# Editing a minibinder against a Treponema 5' nucleotidase

The target was an NT5C-type 5' nucleotidase from an uncultured Treponema species, possibly just one domain of it.

Target sequence: MIIQKIFIDMDGVLADFNRGLSELLNVTPMPQENQPMHWQEEMWSAISEYARFYRDLEPVSGAVEGFNQLFSRYGDRVEILTGVPKPNRNVPFATPDKIEWVKKYLSPKVKVNAVLRAEKLNFCHGKDFILIDDYKKNIAEWKETGGTAILFNSWQDTLTVIEELENQNV

Starting binder: MTLQERYDELIAQYAALGFASDKEIAEMRRQFAAANEFDQEIILEYLIRYVENPRLGDDEDDWR

Backbone model:
């Protein structure tokens, strides 16, 4: 396969959202998207009160090194594709803070696409458009659109899958 | 228009969409009032996008 684009999710892949949230609230990390609505309201209230939550996240293990390997090899084919919360969650600085985070830990040269989750699939233009994302719904939607998606577990595994894809004749 | 006047128009349009509770709207207004002018402009740009594309507000997993 000749890879045309690699889109890298941010929360849970590059920036350690679950660790940040756990430290903020003493919350046991689990799929928060499966929690009752009142749980999400408490989470968003706490994040909004923190002010710069997304800017202050720590990198996921191996993320800086893994990003650098991909960006060195693929250059401007690598882009960040990250979800940001809608207005009523009251975190309006998520986008500029994510951009600052990327400049601090990764690169000022990589393109950052900060969108709503539902908009992510609009970046998929065929099987040679790769998504790296930790959310199974995003993976399924990208594949259904005709793209190639890697469900993130670790940077070591992800880099291995990228090498396998390049060696495929499809 | 002033930043406050622009905000008042946009937040009323957003509230009318029905995706936010009265409590959420009140917290958004409080945040805007406490923000400096630079941050107020960021808040406006963030809000404009959703007022112009109201279907984007339906997703409960928006941040993923």
């Amino acid at each position: 396969m000749i890879i045309q684009k690699i889109f890298i999710d941010m929360d849970g892949v590059l920036a350690d959202f679950n660790r940040g949230l756990s430290e903020l609230l003493n919350v046991t990390p689990m799929p928060q998207e499966n929690q009752p609505m009142h749980w999400q309201e408490e989470m968003w209230s706490a994040i909004s009160e923190y002010a710069r939550f997304y800017r202050d996240l720590e990198p996921v293990s191996g993320a800086v090194e893994g990003f650098n390997q991909l960006f060195s090899r693929y250059g401007d084919r690598v882009e960040i594709l990250t979800g940001v919360p809608k207005p009523n969650r009251n975190v309006p600085f998520a986008t500029p803070d994510k951009i600052e985070w990327v400049k601090k830990y990764l690169s000022p040269k990589v393109k950052v696409n900060a969108v709503l989750r539902a908009e992510k699939l609009n970046f998929c233009h065929g099987k040679d458009f790769i998504l790296i994302d930790d959310y199974k719904k995003n993976i399924a939607e990208w594949k259904e659109t005709g793209g190639t998606a890697i469900l993130f577990n670790s940077w070591q595994d992800t880099l291995t899958v990228i090498e396998e894809l390049e060696n495929q004749n499809v | 228009m002033t930043l406050q006047e622009r905000y008042d128009e946009l937040i009323a349009q957003y509230a009318a969409l029905g995706f936010a509770s009265d409590k959420e709207i009140a917290e958004m207004r409080r945040q805007f009032a406490a923000a400096n002018e630079f941050d107020q402009e960021i808040i406006l740009e963030y809000l404009i996008r959703y007022v112009e594309n109201p279907r984007l507000g339906d997703d409960e997993d928006d941040w993923r």

Structures and outcomes alike were computed rather than measured, with each edit's effect inferred from the predicted interface.

## Trial 1: A20L and Y50F

When introduced together, A20L and Y50F were predicted to impair binding severely. The binder's loop residue Ala20 had rested against target Asn88, and Tyr50, in helix 3, against target Lys86, Pro87 and Leu116. The variant could not be placed reliably, so crowding by leucine and loss of the tyrosine hydroxyl both remained possible causes.

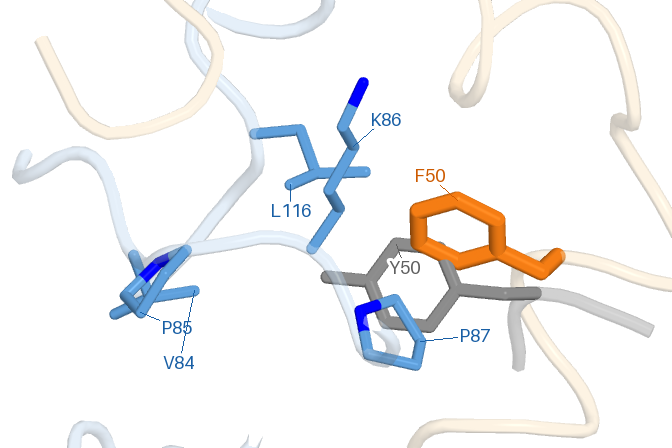
Y50F near target Lys86, Pro87 and Leu116, with the old side chain gray, the new one orange and target residues blue. Here and below, any dashes link polar atoms that lie close in one sampled model; the text counts only contacts that most of the models share.

## Trial 2: M28I

Variant M28I showed a large loss in predicted affinity. Met28, in the binder's helix 2, had lain against target Pro87 and Asn90, and the variant had no dependable docking. Isoleucine is also hydrophobic, but its shorter, branched shape may fit this loop less well than flexible methionine.

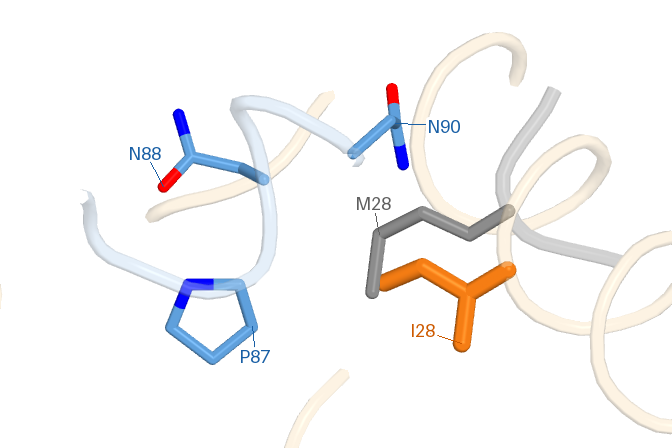
M28I beside target Pro87, Asn88 and Asn90.

## Trial 3: Y46V

Versus the working design, Y46V was predicted to bind more weakly. Tyr46, in the binder's helix 3, had hydrogen-bonded to the backbone of target Pro85 and Lys86 and pressed against Lys86, Pro87 and Pro92. Valine touched only Pro87, and binder Ile42 and Ile43 left target Phe93. Valine was probably too short to fill the space.

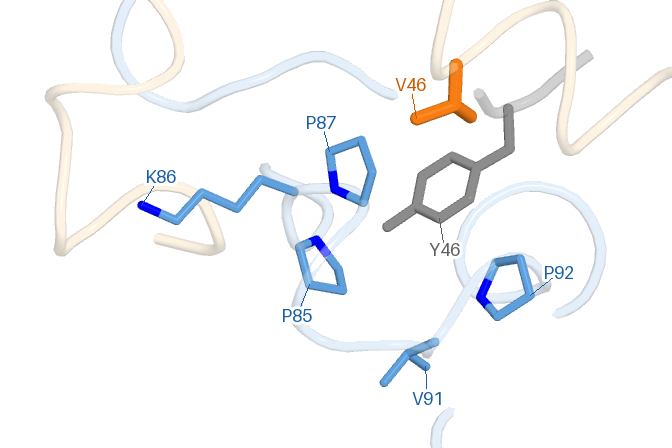
Y46V with target Pro85, Lys86, Pro87 and Pro92.

## Trial 4: E24R

For E24R, the computed verdict was strongly unfavorable. Glu24, in the binder's helix 2, had touched and hydrogen-bonded to target Asn88, while the arginine variant found no convincing placement. That target loop carries Lys86 and Arg89, so a long, positive side chain may have been repelled.

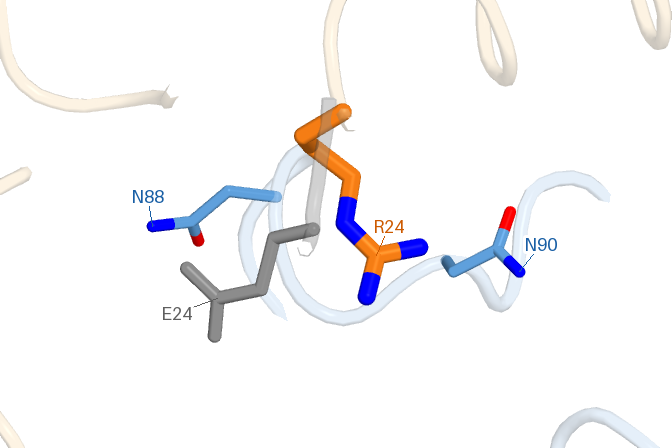
E24R near target Asn88 and Asn90.

## Trial 5: M28Q and W63G

Together, M28Q and W63G impaired predicted binding. Binder Gln28 only grazed target Pro87 and Asn90, where methionine had packed. In the binder's tail, Trp63 had covered target Phe17, Trp44 and Pro85, whereas glycine made only glancing contacts. Both edits removed hydrophobic surface, and this trial alone could not separate them.

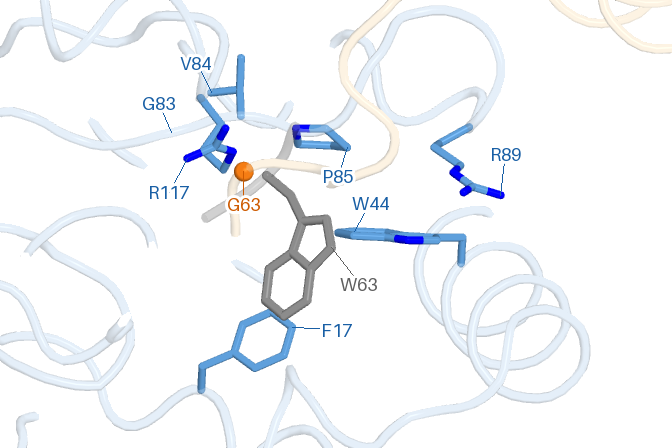
W63G with target Phe17, Trp44, Pro85 and nearby residues.

## Trial 6: E24K

Variant E24K suffered a large drop in computed affinity. As with arginine, no trustworthy complex emerged to replace the one in which binder Glu24 bonded to target Asn88. Two similar results suggested that positive charge, or the length of these side chains, suited this spot poorly.

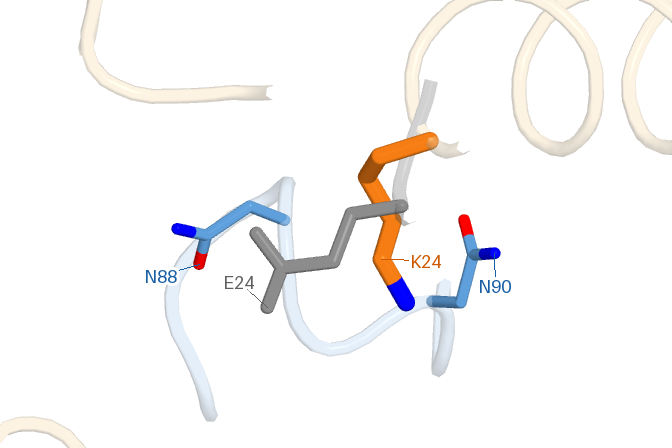
E24K near target Asn88 and Asn90.

## Trial 7: W63G

On its own, W63G was predicted to bind more tightly, and it became the working design. Glycine gave up the tryptophan's packing, but binder Asp62 now reached target Trp44, and binder Arg64 reached Phe17. Removing the ring and freeing the backbone apparently let the tail settle differently, outweighing a few lost hydrogen bonds. This also pointed to M28Q as the liability in trial 5.

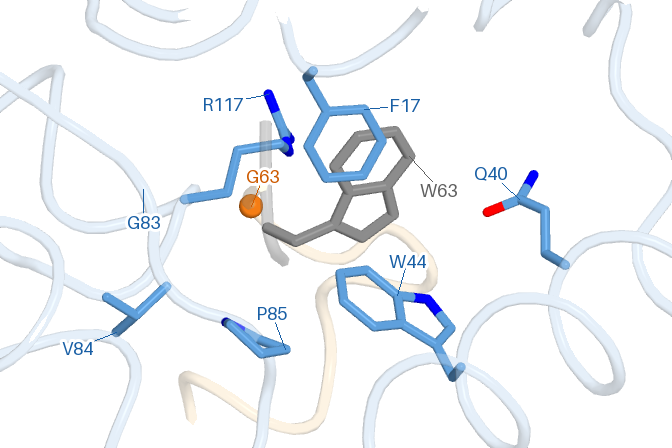
W63G among target Phe17, Trp44, Gly83, Val84 and Pro85.

## Trial 8: Y14I and L47M

Looking at Y14I with L47M, the predicted verdict was unfavorable. Tyr14, in the binder's helix 1, had touched target Pro87 and Asn88 and hydrogen-bonded to the Asn88 backbone. Isoleucine kept only Pro87. In helix 3, Met47 lost leucine's steady contact with that proline. Either change could have loosened the hold on this loop.

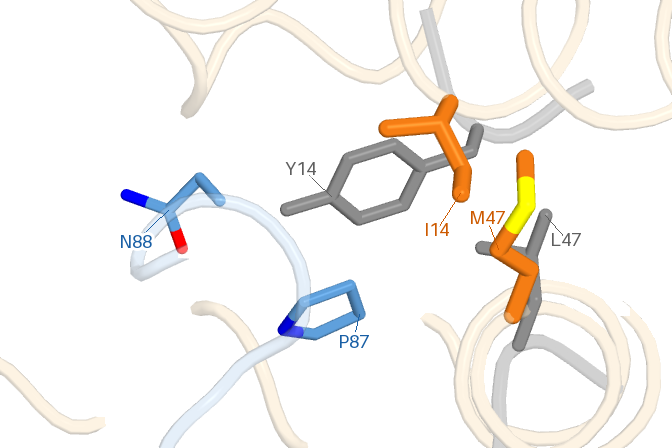
Y14I and L47M beside target Pro87 and Asn88.

## Trial 9: Y14M and R64M

Introducing Y14M and R64M sharply impaired modelled binding. Binder Met14 touched target Pro87 but could not replace tyrosine's hydrogen bond. At the binder's C-terminus, Met64 kept arginine's packing against target Phe17, Gln32, Met43 and Trp44. However, it lost the Asp11 contact and hydrogen bonds to Gln35, Tyr54, Gly83 and Lys98. Hydrophobic contact seemed insufficient at one or both positions.

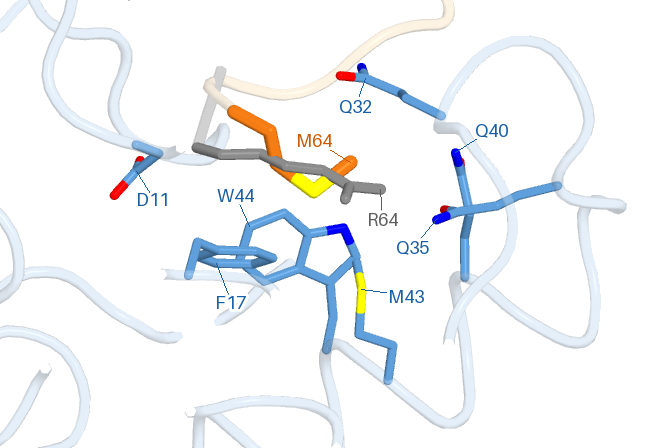
R64M among target Asp11, Phe17, Gln35, Met43 and Trp44.

## Trial 10: F19D and E24Q

The F19D and E24Q variant gained predicted affinity, and both edits were carried forward. The binder's loop residue Phe19 had only brushed target Asn88, whereas Asp19 hydrogen-bonded to it through its own backbone. Binder Gln24 bonded to the Asn88 backbone and used its own backbone to bond with Asn90. The pair plausibly matched this polar loop better, though neither edit was tested alone. Evidently position 24 did not require a negative charge.

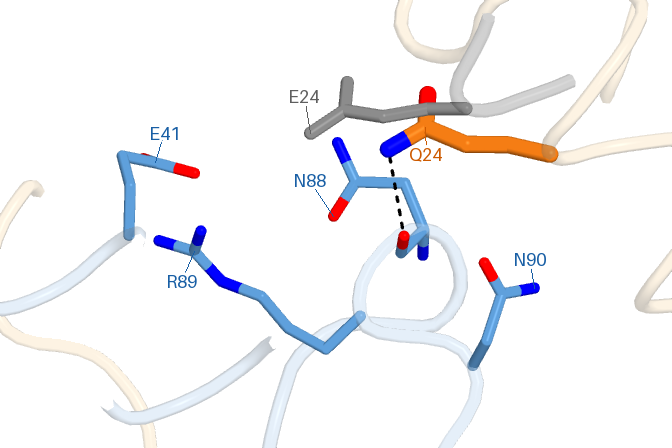
E24Q with target Asn88, Arg89 and Asn90.

## Trial 11: D39E and D61Q

The D39E and D61Q variant was expected to bind about as well as the working design, which stayed unchanged. In the binder's helix 3, Glu39 kept aspartate's contacts with target Phe93 and Pro96 and added a salt bridge to Arg52, but approached negatively charged Asp97. In the tail, Gln61 still touched target Tyr135 but lost the hydrogen bond to it and the salt bridge to Lys137. Gains and losses may have cancelled.

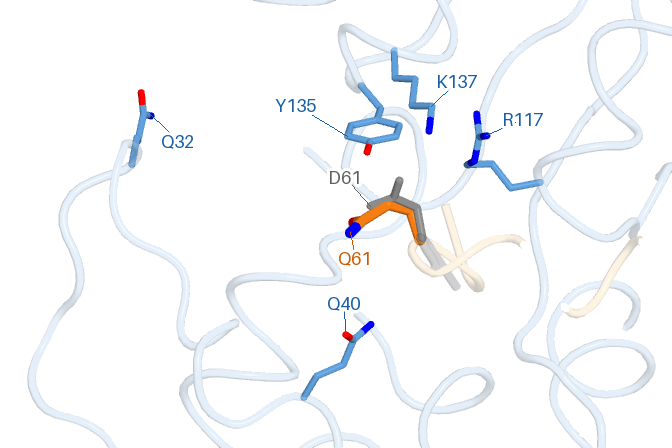
D61Q near target Arg117, Tyr135 and Lys137.

## Trial 12: Y14F and E60G

For Y14F with E60G, the modelled verdict was unfavorable. Binder Phe14 lay against target Pro87 and Asn88 but lacked the hydroxyl for bonding to the Asn88 backbone. Tail position 60 hardly met the target before or after. The missing hydrogen bond was the more visible explanation, although glycine might also have made the tail too loose.

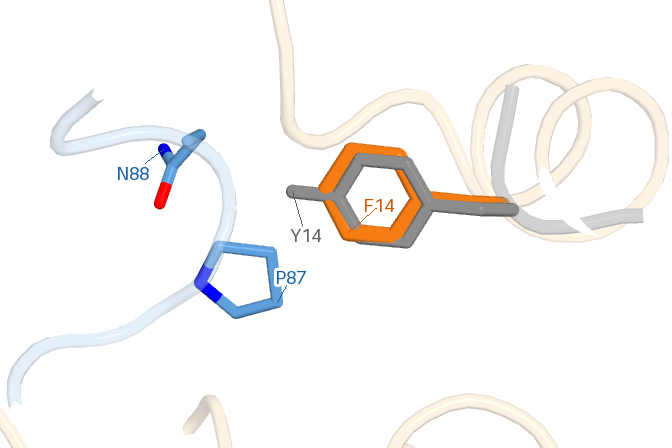
Y14F beside target Pro87 and Asn88.

## Trial 13: I43Y and D59E

Combined, I43Y and D59E were predicted to impair binding greatly. Tyr43, in the binder's helix 3, still touched target Pro92. In the tail, Glu59 kept aspartate's backbone hydrogen bond to target Lys86 and its salt bridge to Arg117. Binder Tyr46 lost its bond to the Lys86 backbone, but that had also happened in the neutral trial 11. The contacts did not explain this drop.

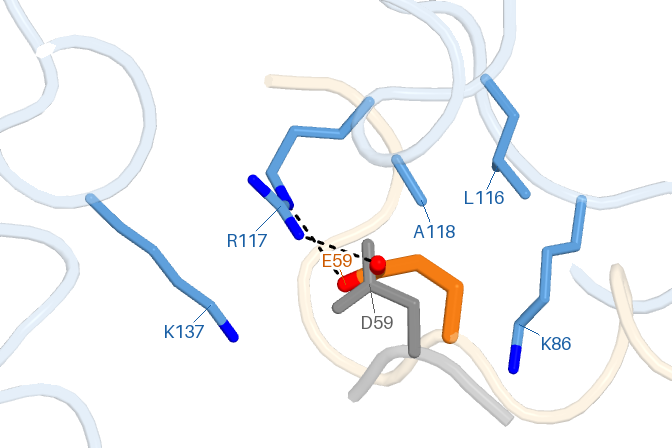
D59E near target Lys86, Arg117 and Lys137.

## Trial 14: Y14F and Y46H

The Y14F and Y46H variant showed a large loss in expected affinity. Binder Phe14 again lacked the bond to target Asn88. Binder His46 kept tyrosine's Pro87 contact and its hydrogen bond to the Pro85 backbone, but let go of Val84, Lys86 and Leu116. The steeper fall than in trial 12 hinted that polar histidine suited this partly hydrophobic patch poorly, though it was never tested alone.

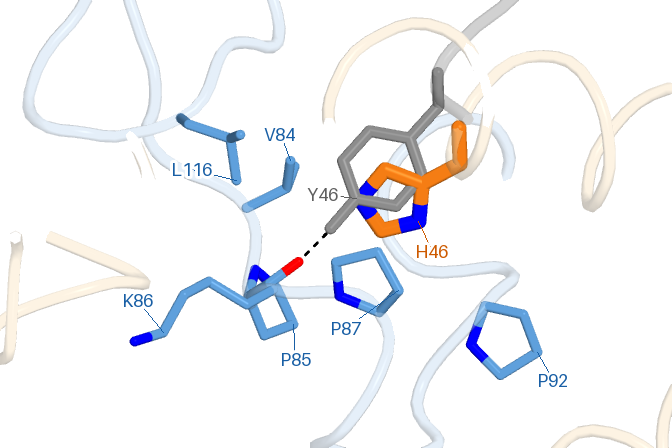
Y46H among target Val84, Pro85, Lys86, Pro87 and Leu116.

## Trial 15: I42F and D59Y

Against the working design, I42F with D59Y was computed to bind more weakly. Phe42, in the binder's helix 3, added target Ile99 to isoleucine's contacts with Thr95 and Pro96. Binder Tyr59 touched target Ala118 but forfeited the salt bridge to Arg117, and other tail contacts fell away. The lost charge pairing may have outweighed the extra packing.

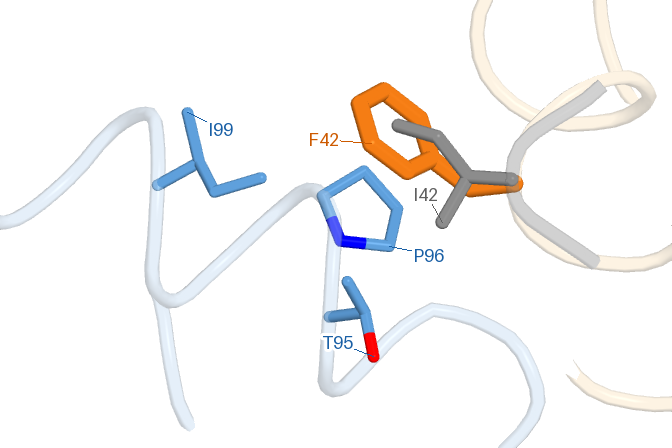
I42F against target Thr95, Pro96 and Ile99.

## Trial 16: Y46L and E60P

Looking at Y46L with E60P, the predicted verdict was favorable, and both edits were kept. Binder Leu46 gave up tyrosine's hydrogen bonds but stayed against target Val84 and Leu116, which neither valine nor histidine had packed against. Binder Pro60 made little contact but may have stiffened the tail. There, Asp59 gained a salt bridge to target Lys137, and Arg64 moved from Arg117 back to Phe17 and Met43. Either edit could have driven the gain.

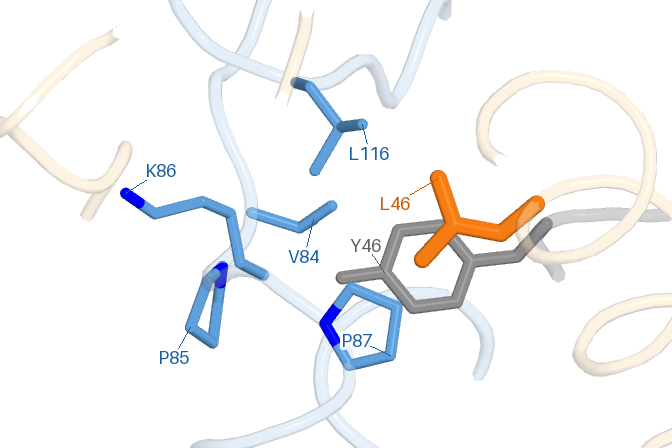
Y46L among target Val84, Pro85, Lys86, Pro87 and Leu116.

## The final design

The best design carried F19D, E24Q, Y46L, E60P and W63G. It was predicted to bind far better than the starting binder, with a confidently modelled interface.

Final sequence: MTLQERYDELIAQYAALGDASDKQIAEMRRQFAAANEFDQEIILELLIRYVENPRLGDDPDDGR

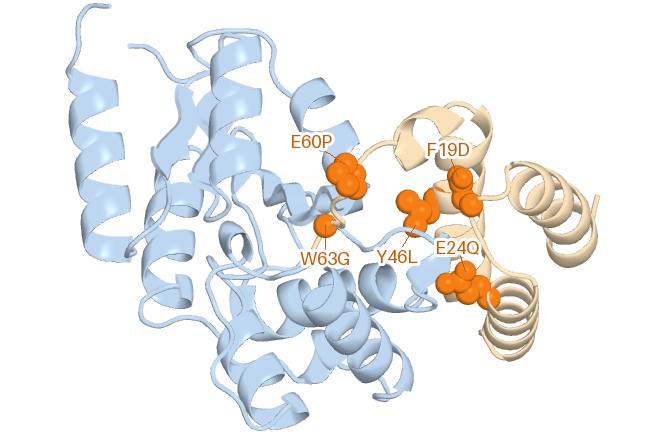
The final complex, with the target pale blue, the binder pale orange and side chains that differ from the start as orange spheres.

## What this target wants from a binder

The predictions favored a close fit around the target's stretch from Val84 to Asn90. On the binder, that meant Tyr14, Asp19 and Gln24 hydrogen-bonding to Asn88, with Met28, Leu47 and Tyr50 against Pro87. At position 46, a hydrophobic side chain long enough to reach target Val84 and Leu116 appeared more useful than hydrogen bonding.

They also favored an acidic binder tail, with Asp59, Asp61 and Asp62 pairing with target Arg117, Lys137 and Arg89. Glycine was preferred to tryptophan at 63, and the best design had proline at 60 and Arg64 making both packing contacts and hydrogen bonds near target Phe17 and Trp44.

The clearest things to avoid in the binder were lysine or arginine at 24, isoleucine or glutamine at 28, and valine at 46. Every variant replacing Tyr14, Asp59 or Arg64 also fared worse in prediction, but each carried a second edit, so that advice is less certain.